Student: The target is a FeoA family protein. Where does this antibody Fv sit on it?

Target: MRLVDIPSGKSVKIIDITGGMGMRNRLAAIGIYPGATIKVVKAPPGPMIIEAAGTRLALGKGMASRIEVEEE

Starting design: VH: QVQLVQSGAEVKKPGSSVKVSCKASGYTSTVYEDSWVRQAPGQGLEYLGIIVPIVDKTNYNEKFKGRVTITADKSTSTAYMELSSLRSEDTAVYYCAREDFASDETGTFLKVWGQGTMVTVSS VL: DVVMTQSPLSLPVTLGQPASISCRSSQSLVYKDGNTELYWFQQRPGQSPRRLIYEVSNRASGVPDRFSGSGSGTDFTLKISRVEAEDVGVYYCMQDTYLPPTFGQGTKLEIK

Co-folded model of the target and the binder:
């Protein structure tokens, strides 16, 4: 599943990220890495709002489409 | 839209330090990252490093390790790049660039650029 | 570090004609996830760089469709289908597949 398709209120586990070392390194800095659990606070439309490691952040649809997840 | 406004040009002596600022306006995203890139006169672009202000995490190009320090003030949406032990080879335009994770594009790296800050190192 | 090599370094073009810029990397830019982080930037005279293309072939927002990117592995191309006066400037490729990000030396496009 892709993060961009997950509805509000669900918690998911990150499986993988598409984007090479640069993208992975930048996302890992904000708590988005394989094995992390995040909560979808608000699904599209508009920027997706997630909670990662106690921090809320906005992700656009493009970035959220790069993040493979599984529902937990 | 986000605009990045950098501090003014600087003239420095060899061995000194310079600190360039980069202030964002018109946008208040809480999660962004700021990169620094320089361009010597008539030359190409060279990456210096990045900061993620919300977690205060930096990553530097190893070429500049020990001389470059990147910091941020989240309350003013301002990033700073300090380069120490300046040499004539450090004469360049220094750019900040911002990535905002709220963009709908799948690639956001180096999306928005400041106007550049000329740093001249001469005796 | 991954070395990015551009050709030509200087590209005089007649208005309305196509232009093509080549970029070659010292190693494959295909990451183990299959993704390739190859970018193109435009720097008009006296201006900051502007992102044109990300991930080989995706046009950034606001970039005219006369710009296209292609390539794979180590060989990449930026094409301008019909050069306009506003396209004058220096074009850079950049890779972000591996750290640190690295740029090509630039290609100066001029109207002849």
């Amino acid at each position: 599943m892709r993060l961009v398709d997950i509805p509000s209120g669900k918690s998911v586990k990150i499986i993988d990220i598409t984007g090479g070392m640069g993208m992975r390194n930048r996302l890992a800095a904000i708590g988005i890495y394989p094995g992390a659990t995040i909560k979808v606070v608000k699904a599209p439309p508009g920027p997706m709002i997630i909670e990662a490691a106690g921090t809320r952040l906005a992700l656009g649809k493009g970035m959220a489409s790069r993040i493979e997840v599984e529902e937990e | 839209q986000v605009q990045l406004v950098q501090s003014g040009a600087e003239v420095k002596k060899p061995g000194s330090s310079v600190k360039v600022s980069c202030k964002a306006s018109g946008y208040t995203s809480t999660v962004y990252e700021d990169s620094w890139v320089r361009q010597a006169p008539g030359q190409g672009l060279e990456y210096l490093g990045i900061i993620v202000p919300i977690v205060d995490k930096t990553n530097y190009n190893e070429k500049f390790k020990g001389r470059v320090t990147i910091t941020a003030d989240k309350s003013t949406s301002t990033a700073y790049m300090e380069l120490s032990s300046l040499r004539s080879e450090d004469t360049a335009v220094y750019y900040c660039a911002r990535e905002d994770f709220a963009s709908d594009e799948t690639g956001t790296f180096l999306k928005v650029w400041g106007q550049g800050t000329m740093v001249t190192v001469s005796s | 570090d991954v070395v990015m090599t551009q050709s030509p370094l200087s590209l005089p073009v007649t208005l309305g004609q196509p232009a093509s810029i080549s970029c070659r990397s010292s190693q494959s830019l295909v990451y183990k996830d299959g993704n390739t982080e190859l970018y193109w930037f435009q720097q008009r005279p006296g201006q900051s760089p502007r992102r044109l293309i990300y991930e080989v072939s995706n046009r950034a927002s606001g970039v005219p469709d006369r710009f296209s990117g292609s390539g794979s592995g180590t060989d990449f191309t930026l094409k301008i289908s019909r050069v306009e006066a506003e396209d004058v400037g220096v074009y850079y490729c950049m890779q972000d597949t591996y750290l640190p990000p690295t740029f090509g030396q630039g290609t100066k496009l001029e109207i002849k």

Tutor: It covers helices around R26 and M63, a glycine-rich loop, and a strand carrying L57 and A58. Binder residues are marked HC or LC for heavy or light chain, unmarked ones are the target's, and each chain is numbered sequentially. All structures and binding changes here are computed predictions, not measurements.

Student: What does HC E99I do?

Tutor: It ranks about level with the start, which remains the incumbent, our running best. This CDR-H3 position loses its salt bridge to R26, but new contacts elsewhere, including HC A102 against A58, may compensate.

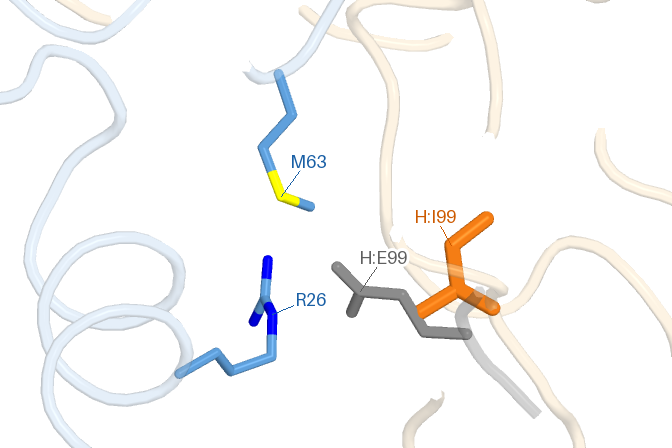
HC E99I beside R26 and M63, with the old side chain gray, the new one orange and target residues blue. Throughout, dashed lines are the polar contacts of just the one model drawn; the text counts only contacts that most of the models share.

Student: And LC Y31K + N35E, in CDR-L1?

Tutor: That mutant ranks worse and is dropped. The tyrosine lies against G20, M21 and R24, whereas lysine puts a positive charge near R24, probably causing repulsion. LC E35 keeps the contact with T18 but not G19, so either swap could contribute.

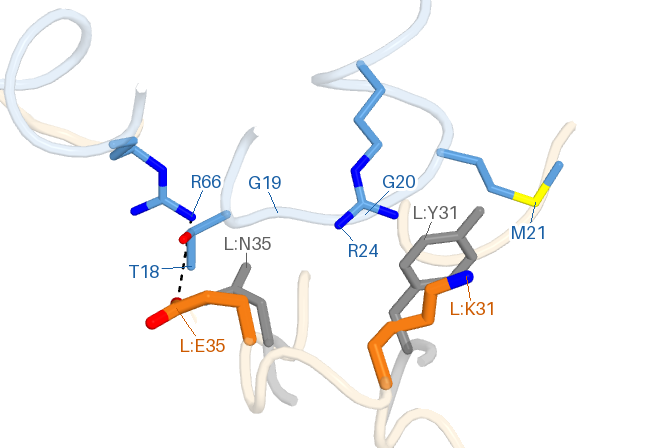
LC Y31K + N35E with T18, G19, G20, M21 and R24.

Student: How does HC V52F fare?

Tutor: It is expected to be a stronger binder and becomes the incumbent. Valine at this CDR-H2 position only grazes A29 and I30. Phenylalanine rests against both and against R26, so its larger ring likely fills space along the helix.

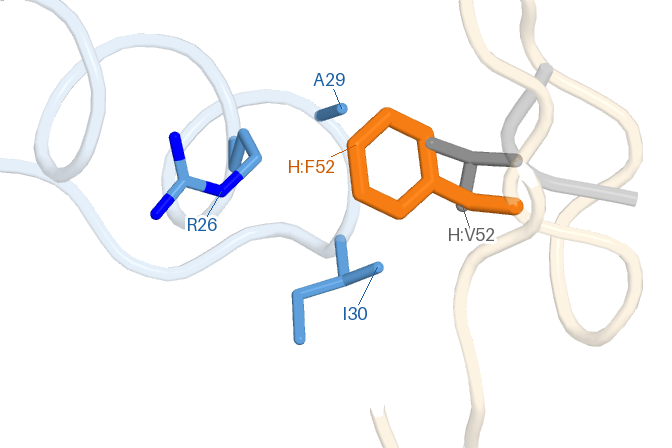
HC V52F with R26, A29 and I30.

Student: What about HC F52L?

Tutor: The modelled interaction gets weaker, so phenylalanine stays. Leucine reaches I30 but not R26 or A29. Being hydrophobic seems insufficient without the ring's breadth.

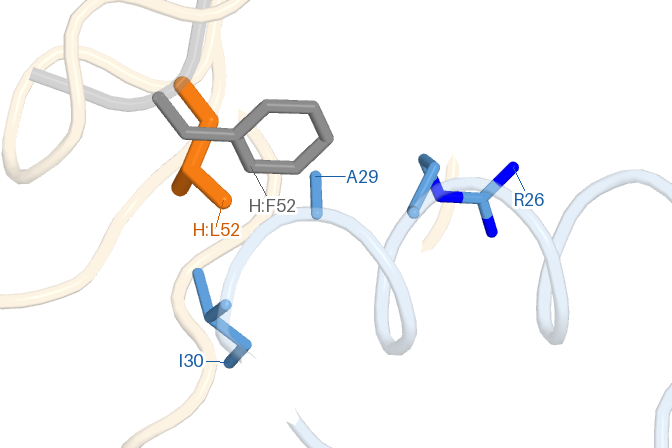
HC F52L with R26, A29 and I30.

Student: What happens with HC D104E + LC L99N?

Tutor: It ranks far worse and is discarded. HC D104 hydrogen-bonds to the K61 backbone, while the longer glutamate hardly makes contact. In CDR-L3, LC L99 leans on M21 and N25, which asparagine merely brushes. The two losses cannot be weighed separately.

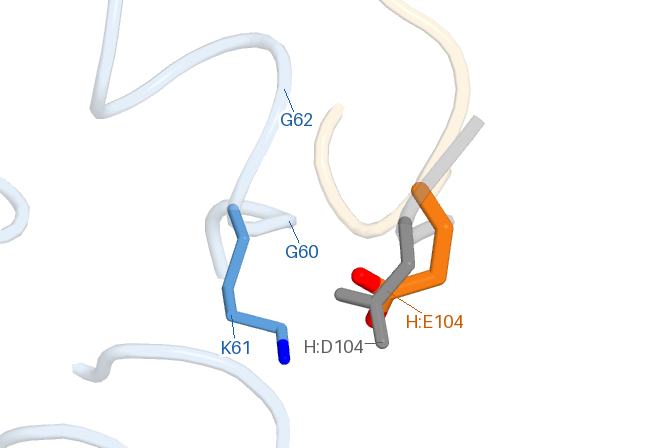
HC D104E with G60, K61 and G62.

Student: And HC F101L, in CDR-H3?

Tutor: Predicted binding is about unchanged, and the incumbent stands. Leucine keeps the backbone hydrogen bond with G60 but gives up the ring's contacts with L27, I30, L59 and M63. HC T108 picks up M63, though that scarcely explains the tolerance.

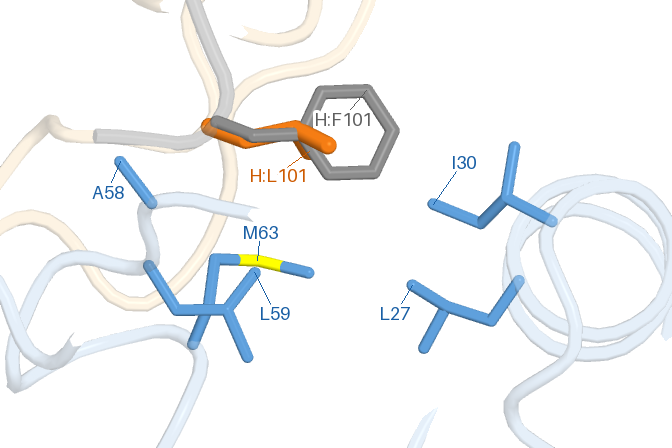
HC F101L with L27, I30, L59 and M63.

Student: What comes of LC T97D?

Tutor: It ranks about the same and is not kept. Both residues hydrogen-bond to the M21 backbone, which may be why either serves at this CDR-L3 position.

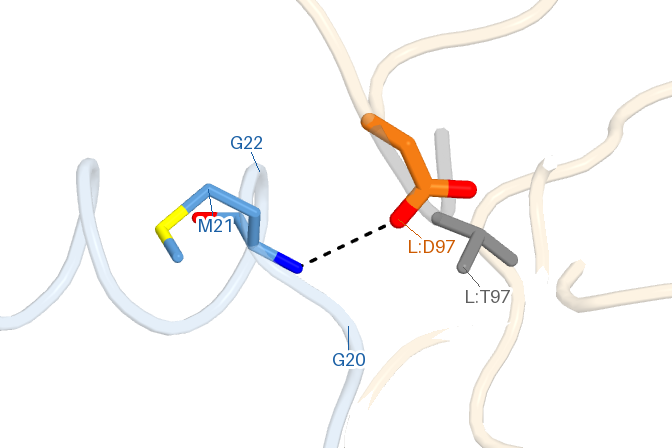
LC T97D with G20, M21 and G22.

Student: And LC L99T, nearby?

Tutor: This is expected to be a weaker binder, so leucine remains. Threonine still touches M21 and trades packing against N25 for a hydrogen bond, while LC Y98 loses M21. Like the asparagine mutant, it suggests that nonpolar bulk suits this spot.

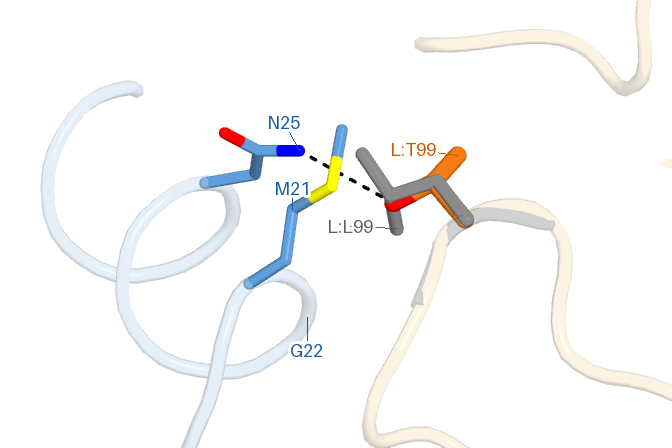
LC L99T with M21, G22 and N25.

Student: How about HC T108Q?

Tutor: The ranking hardly moves, and the incumbent holds. In CDR-H3, threonine touches M23 and its backbone hydrogen-bonds to R26, while glutamine has no lasting contact. HC T106 settles against R66, perhaps offsetting that.

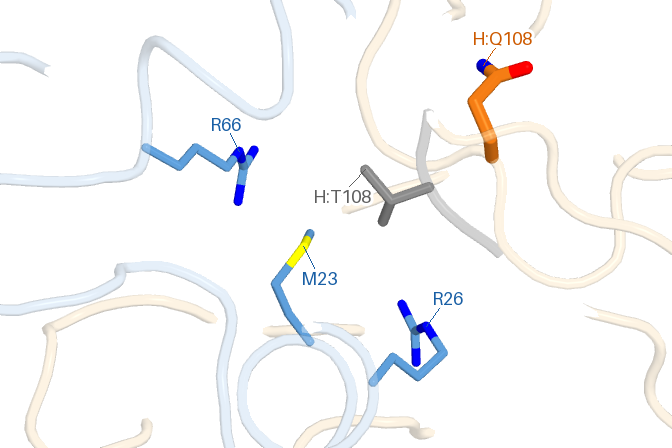
HC T108Q with M23, R26 and R66.

Student: What does LC D33S do?

Tutor: The modelled interaction stays about as strong, and the swap is left out. Serine forfeits this CDR-L1 aspartate's salt bridge to R24 and hydrogen bonds to the G19 and G20 backbone. LC E37 takes over bonding to G20, a partial explanation at most.

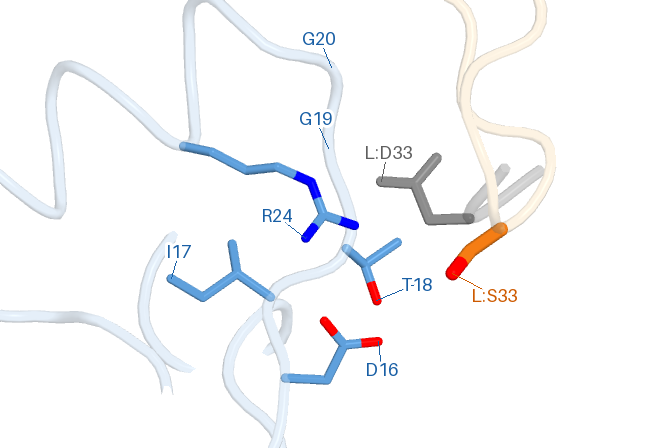
LC D33S with D16, G19, G20 and R24.

Student: And HC V55S + F109D?

Tutor: That mutant is expected to be a much weaker binder and is rejected. In CDR-H2, serine exchanges valine's contact with I30 for a hydrogen bond to the A29 backbone. In CDR-H3, the ring lying against R26 becomes an aspartate that scarcely reaches it, and LC D96 loses its salt bridge to R26. This pair alone cannot apportion the blame.

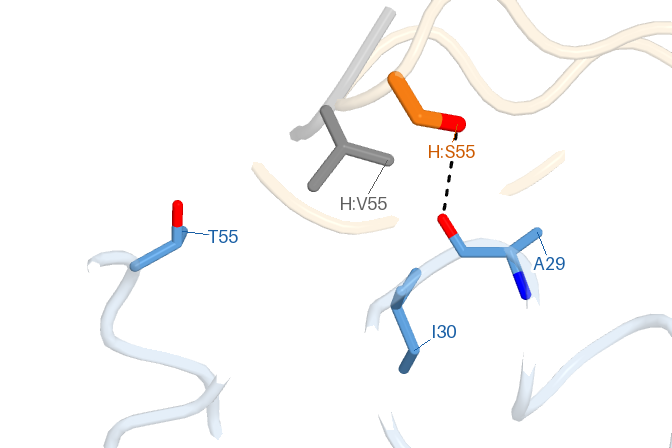
HC V55S with A29, I30 and T55.

Student: Where does LC Y31I + T97S land?

Tutor: It ranks worse, so neither swap is kept. Isoleucine touches G19 and G20 but misses the tyrosine's partners M21 and R24. Serine preserves the backbone bond with M21, making the missing ring the likelier cause, though it is not isolated.

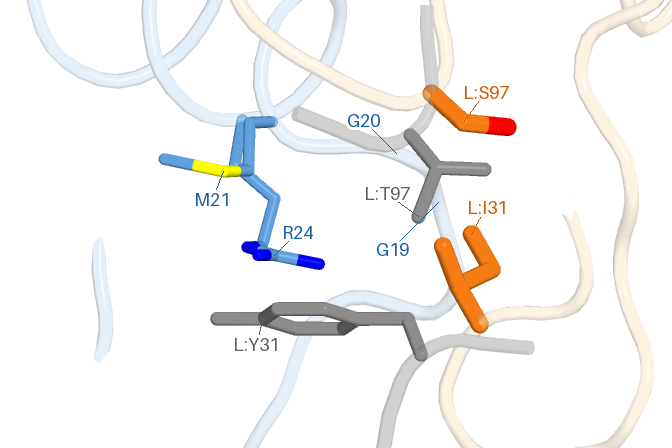
LC Y31I + T97S with G19, G20, M21 and R24.

Student: And LC Y31F?

Tutor: It roughly ties with the incumbent, which stays. Phenylalanine covers G20, M21 and R24 as tyrosine does. Alongside the lysine and isoleucine mutants, this suggests the ring matters more than its hydroxyl.

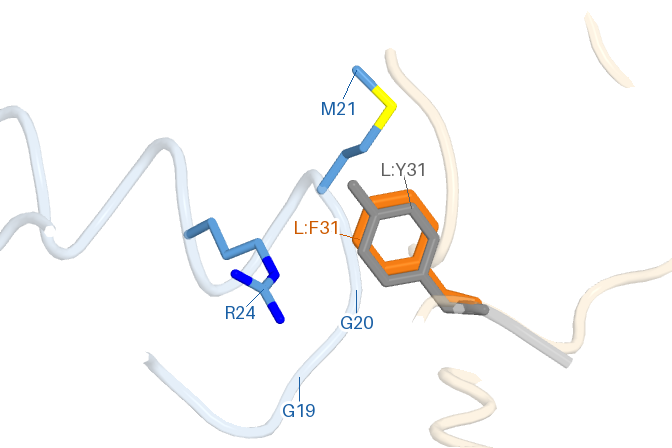
LC Y31F with G19, G20, M21 and R24.

Student: What about HC F109E?

Tutor: The modelled interaction gets much weaker, so phenylalanine is retained. An acid might seem a natural partner for R26, yet glutamate only skims it. As in the aspartate mutant, R26 also loses HC I50 and its salt bridge with LC D96. The ring probably holds the arginine in place among acids already present.

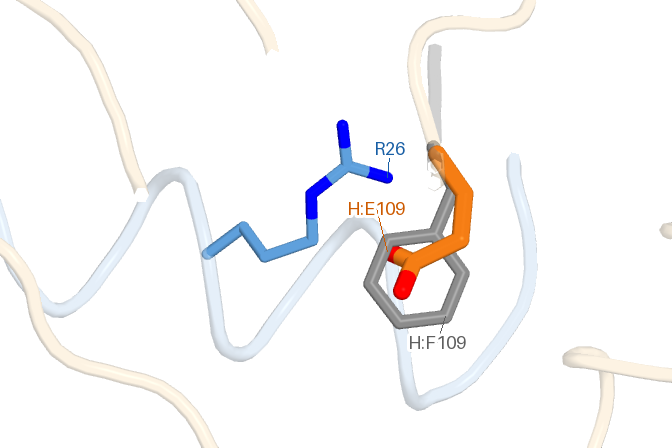
HC F109E with R26.

Student: How does HC V31T do?

Tutor: It ranks far better and becomes the incumbent. Similar in shape to valine, threonine keeps this CDR-H1 position against L57 and A58 and adds a hydrogen bond to the A58 backbone. Satisfying that strand's backbone plausibly explains the gain, despite LC D33 losing its salt bridge to R24.

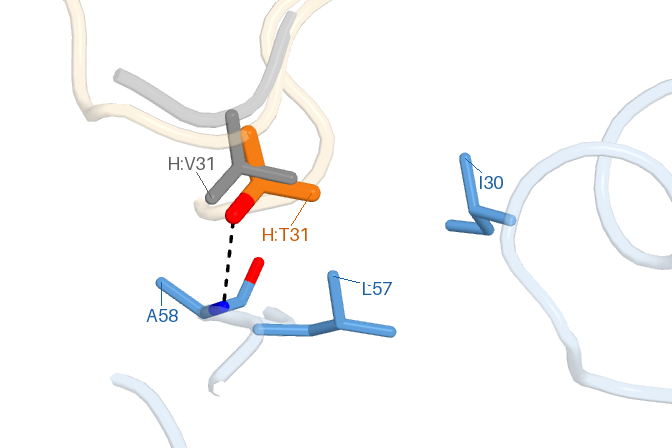
HC V31T with I30, L57 and A58.

Student: And HC E33A + G107N?

Tutor: The modelled interaction gets stronger, and both swaps join the incumbent. Alanine removes a CDR-H1 salt bridge to R26, but HC E99 now forms one. In CDR-H3, asparagine reaches M23, where glycine only brushes R66. Neither swap can be credited alone.

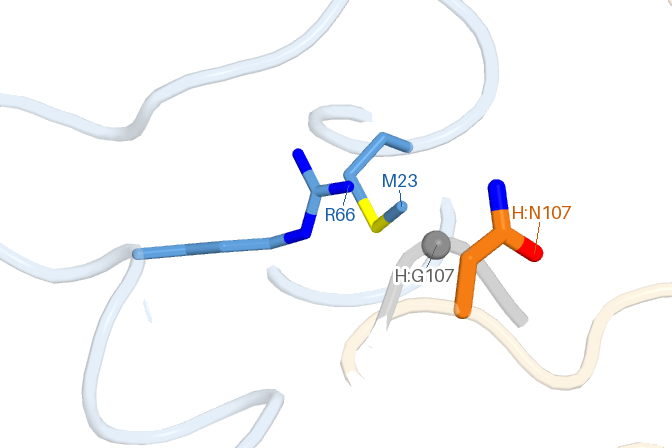
HC G107N with M23 and R66.

Student: What does HC V55L + LC Y98W give?

Tutor: It ranks about the same and is not carried forward. Leucine keeps I30 and adds T55, while tryptophan meets M21 as tyrosine does. The extra bulk apparently adds little.

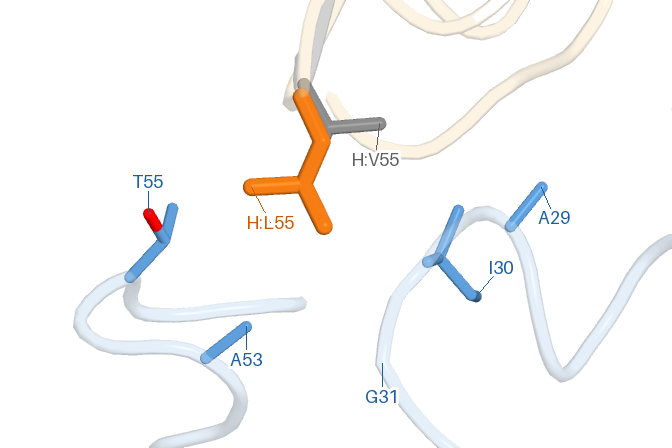
HC V55L with A29, I30 and T55.

Student: And HC S103Q + E105Q?

Tutor: Expected binding is essentially unchanged, so the incumbent stays. Both CDR-H3 positions only skirt the stretch from G60 to M63, before and after, and likely have little at stake.

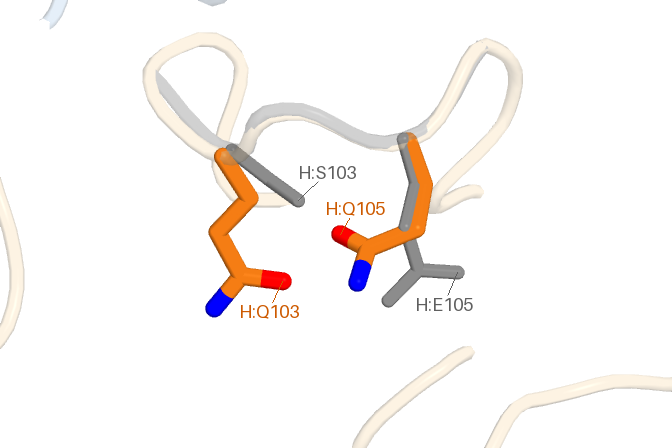
A close-up of HC S103Q + E105Q.

Student: Which design comes out best overall?

Tutor: The one carrying HC V31T + E33A + V52F + G107N, with LC unchanged. It ranks far better than the start, and its interface is predicted with confidence.

Final design: VH: QVQLVQSGAEVKKPGSSVKVSCKASGYTSTTYADSWVRQAPGQGLEYLGIIFPIVDKTNYNEKFKGRVTITADKSTSTAYMELSSLRSEDTAVYYCAREDFASDETNTFLKVWGQGTMVTVSS VL: DVVMTQSPLSLPVTLGQPASISCRSSQSLVYKDGNTELYWFQQRPGQSPRRLIYEVSNRASGVPDRFSGSGSGTDFTLKISRVEAEDVGVYYCMQDTYLPPTFGQGTKLEIK

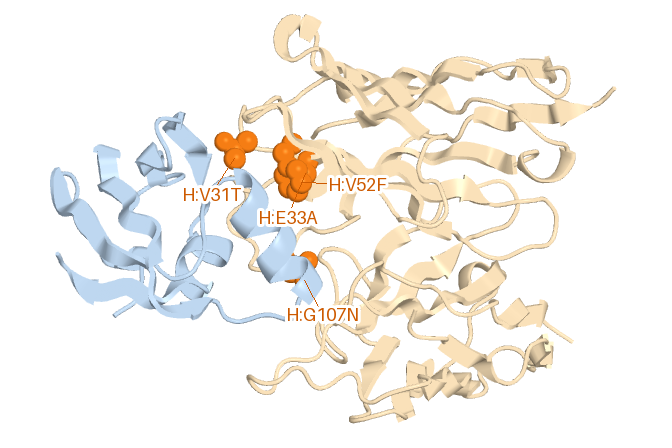
The final complex, with the target pale blue, the binder pale orange and side chains that differ from the start as orange spheres.

Student: So what does this target want from a binder?

Tutor: The predictions favor aromatic rings at HC 52 and HC 109 against R26, with acids at HC 99 and LC 96 pairing with its charge. They also favor threonine at HC 31 to bond with the A58 backbone, a ring at LC 31 across G20, M21 and R24, and leucine at LC 99 beside M21 and N25. Support for HC A33, HC N107 and HC D104 comes only from paired swaps.

They disfavor an acid at HC 109, smaller aliphatic residues at HC 52, small polar ones at LC 99, and possibly a positive charge at LC 31. Individual salt bridges often appear dispensable, so the predictions favor preserving the packing around R26 over adding another acid beside it.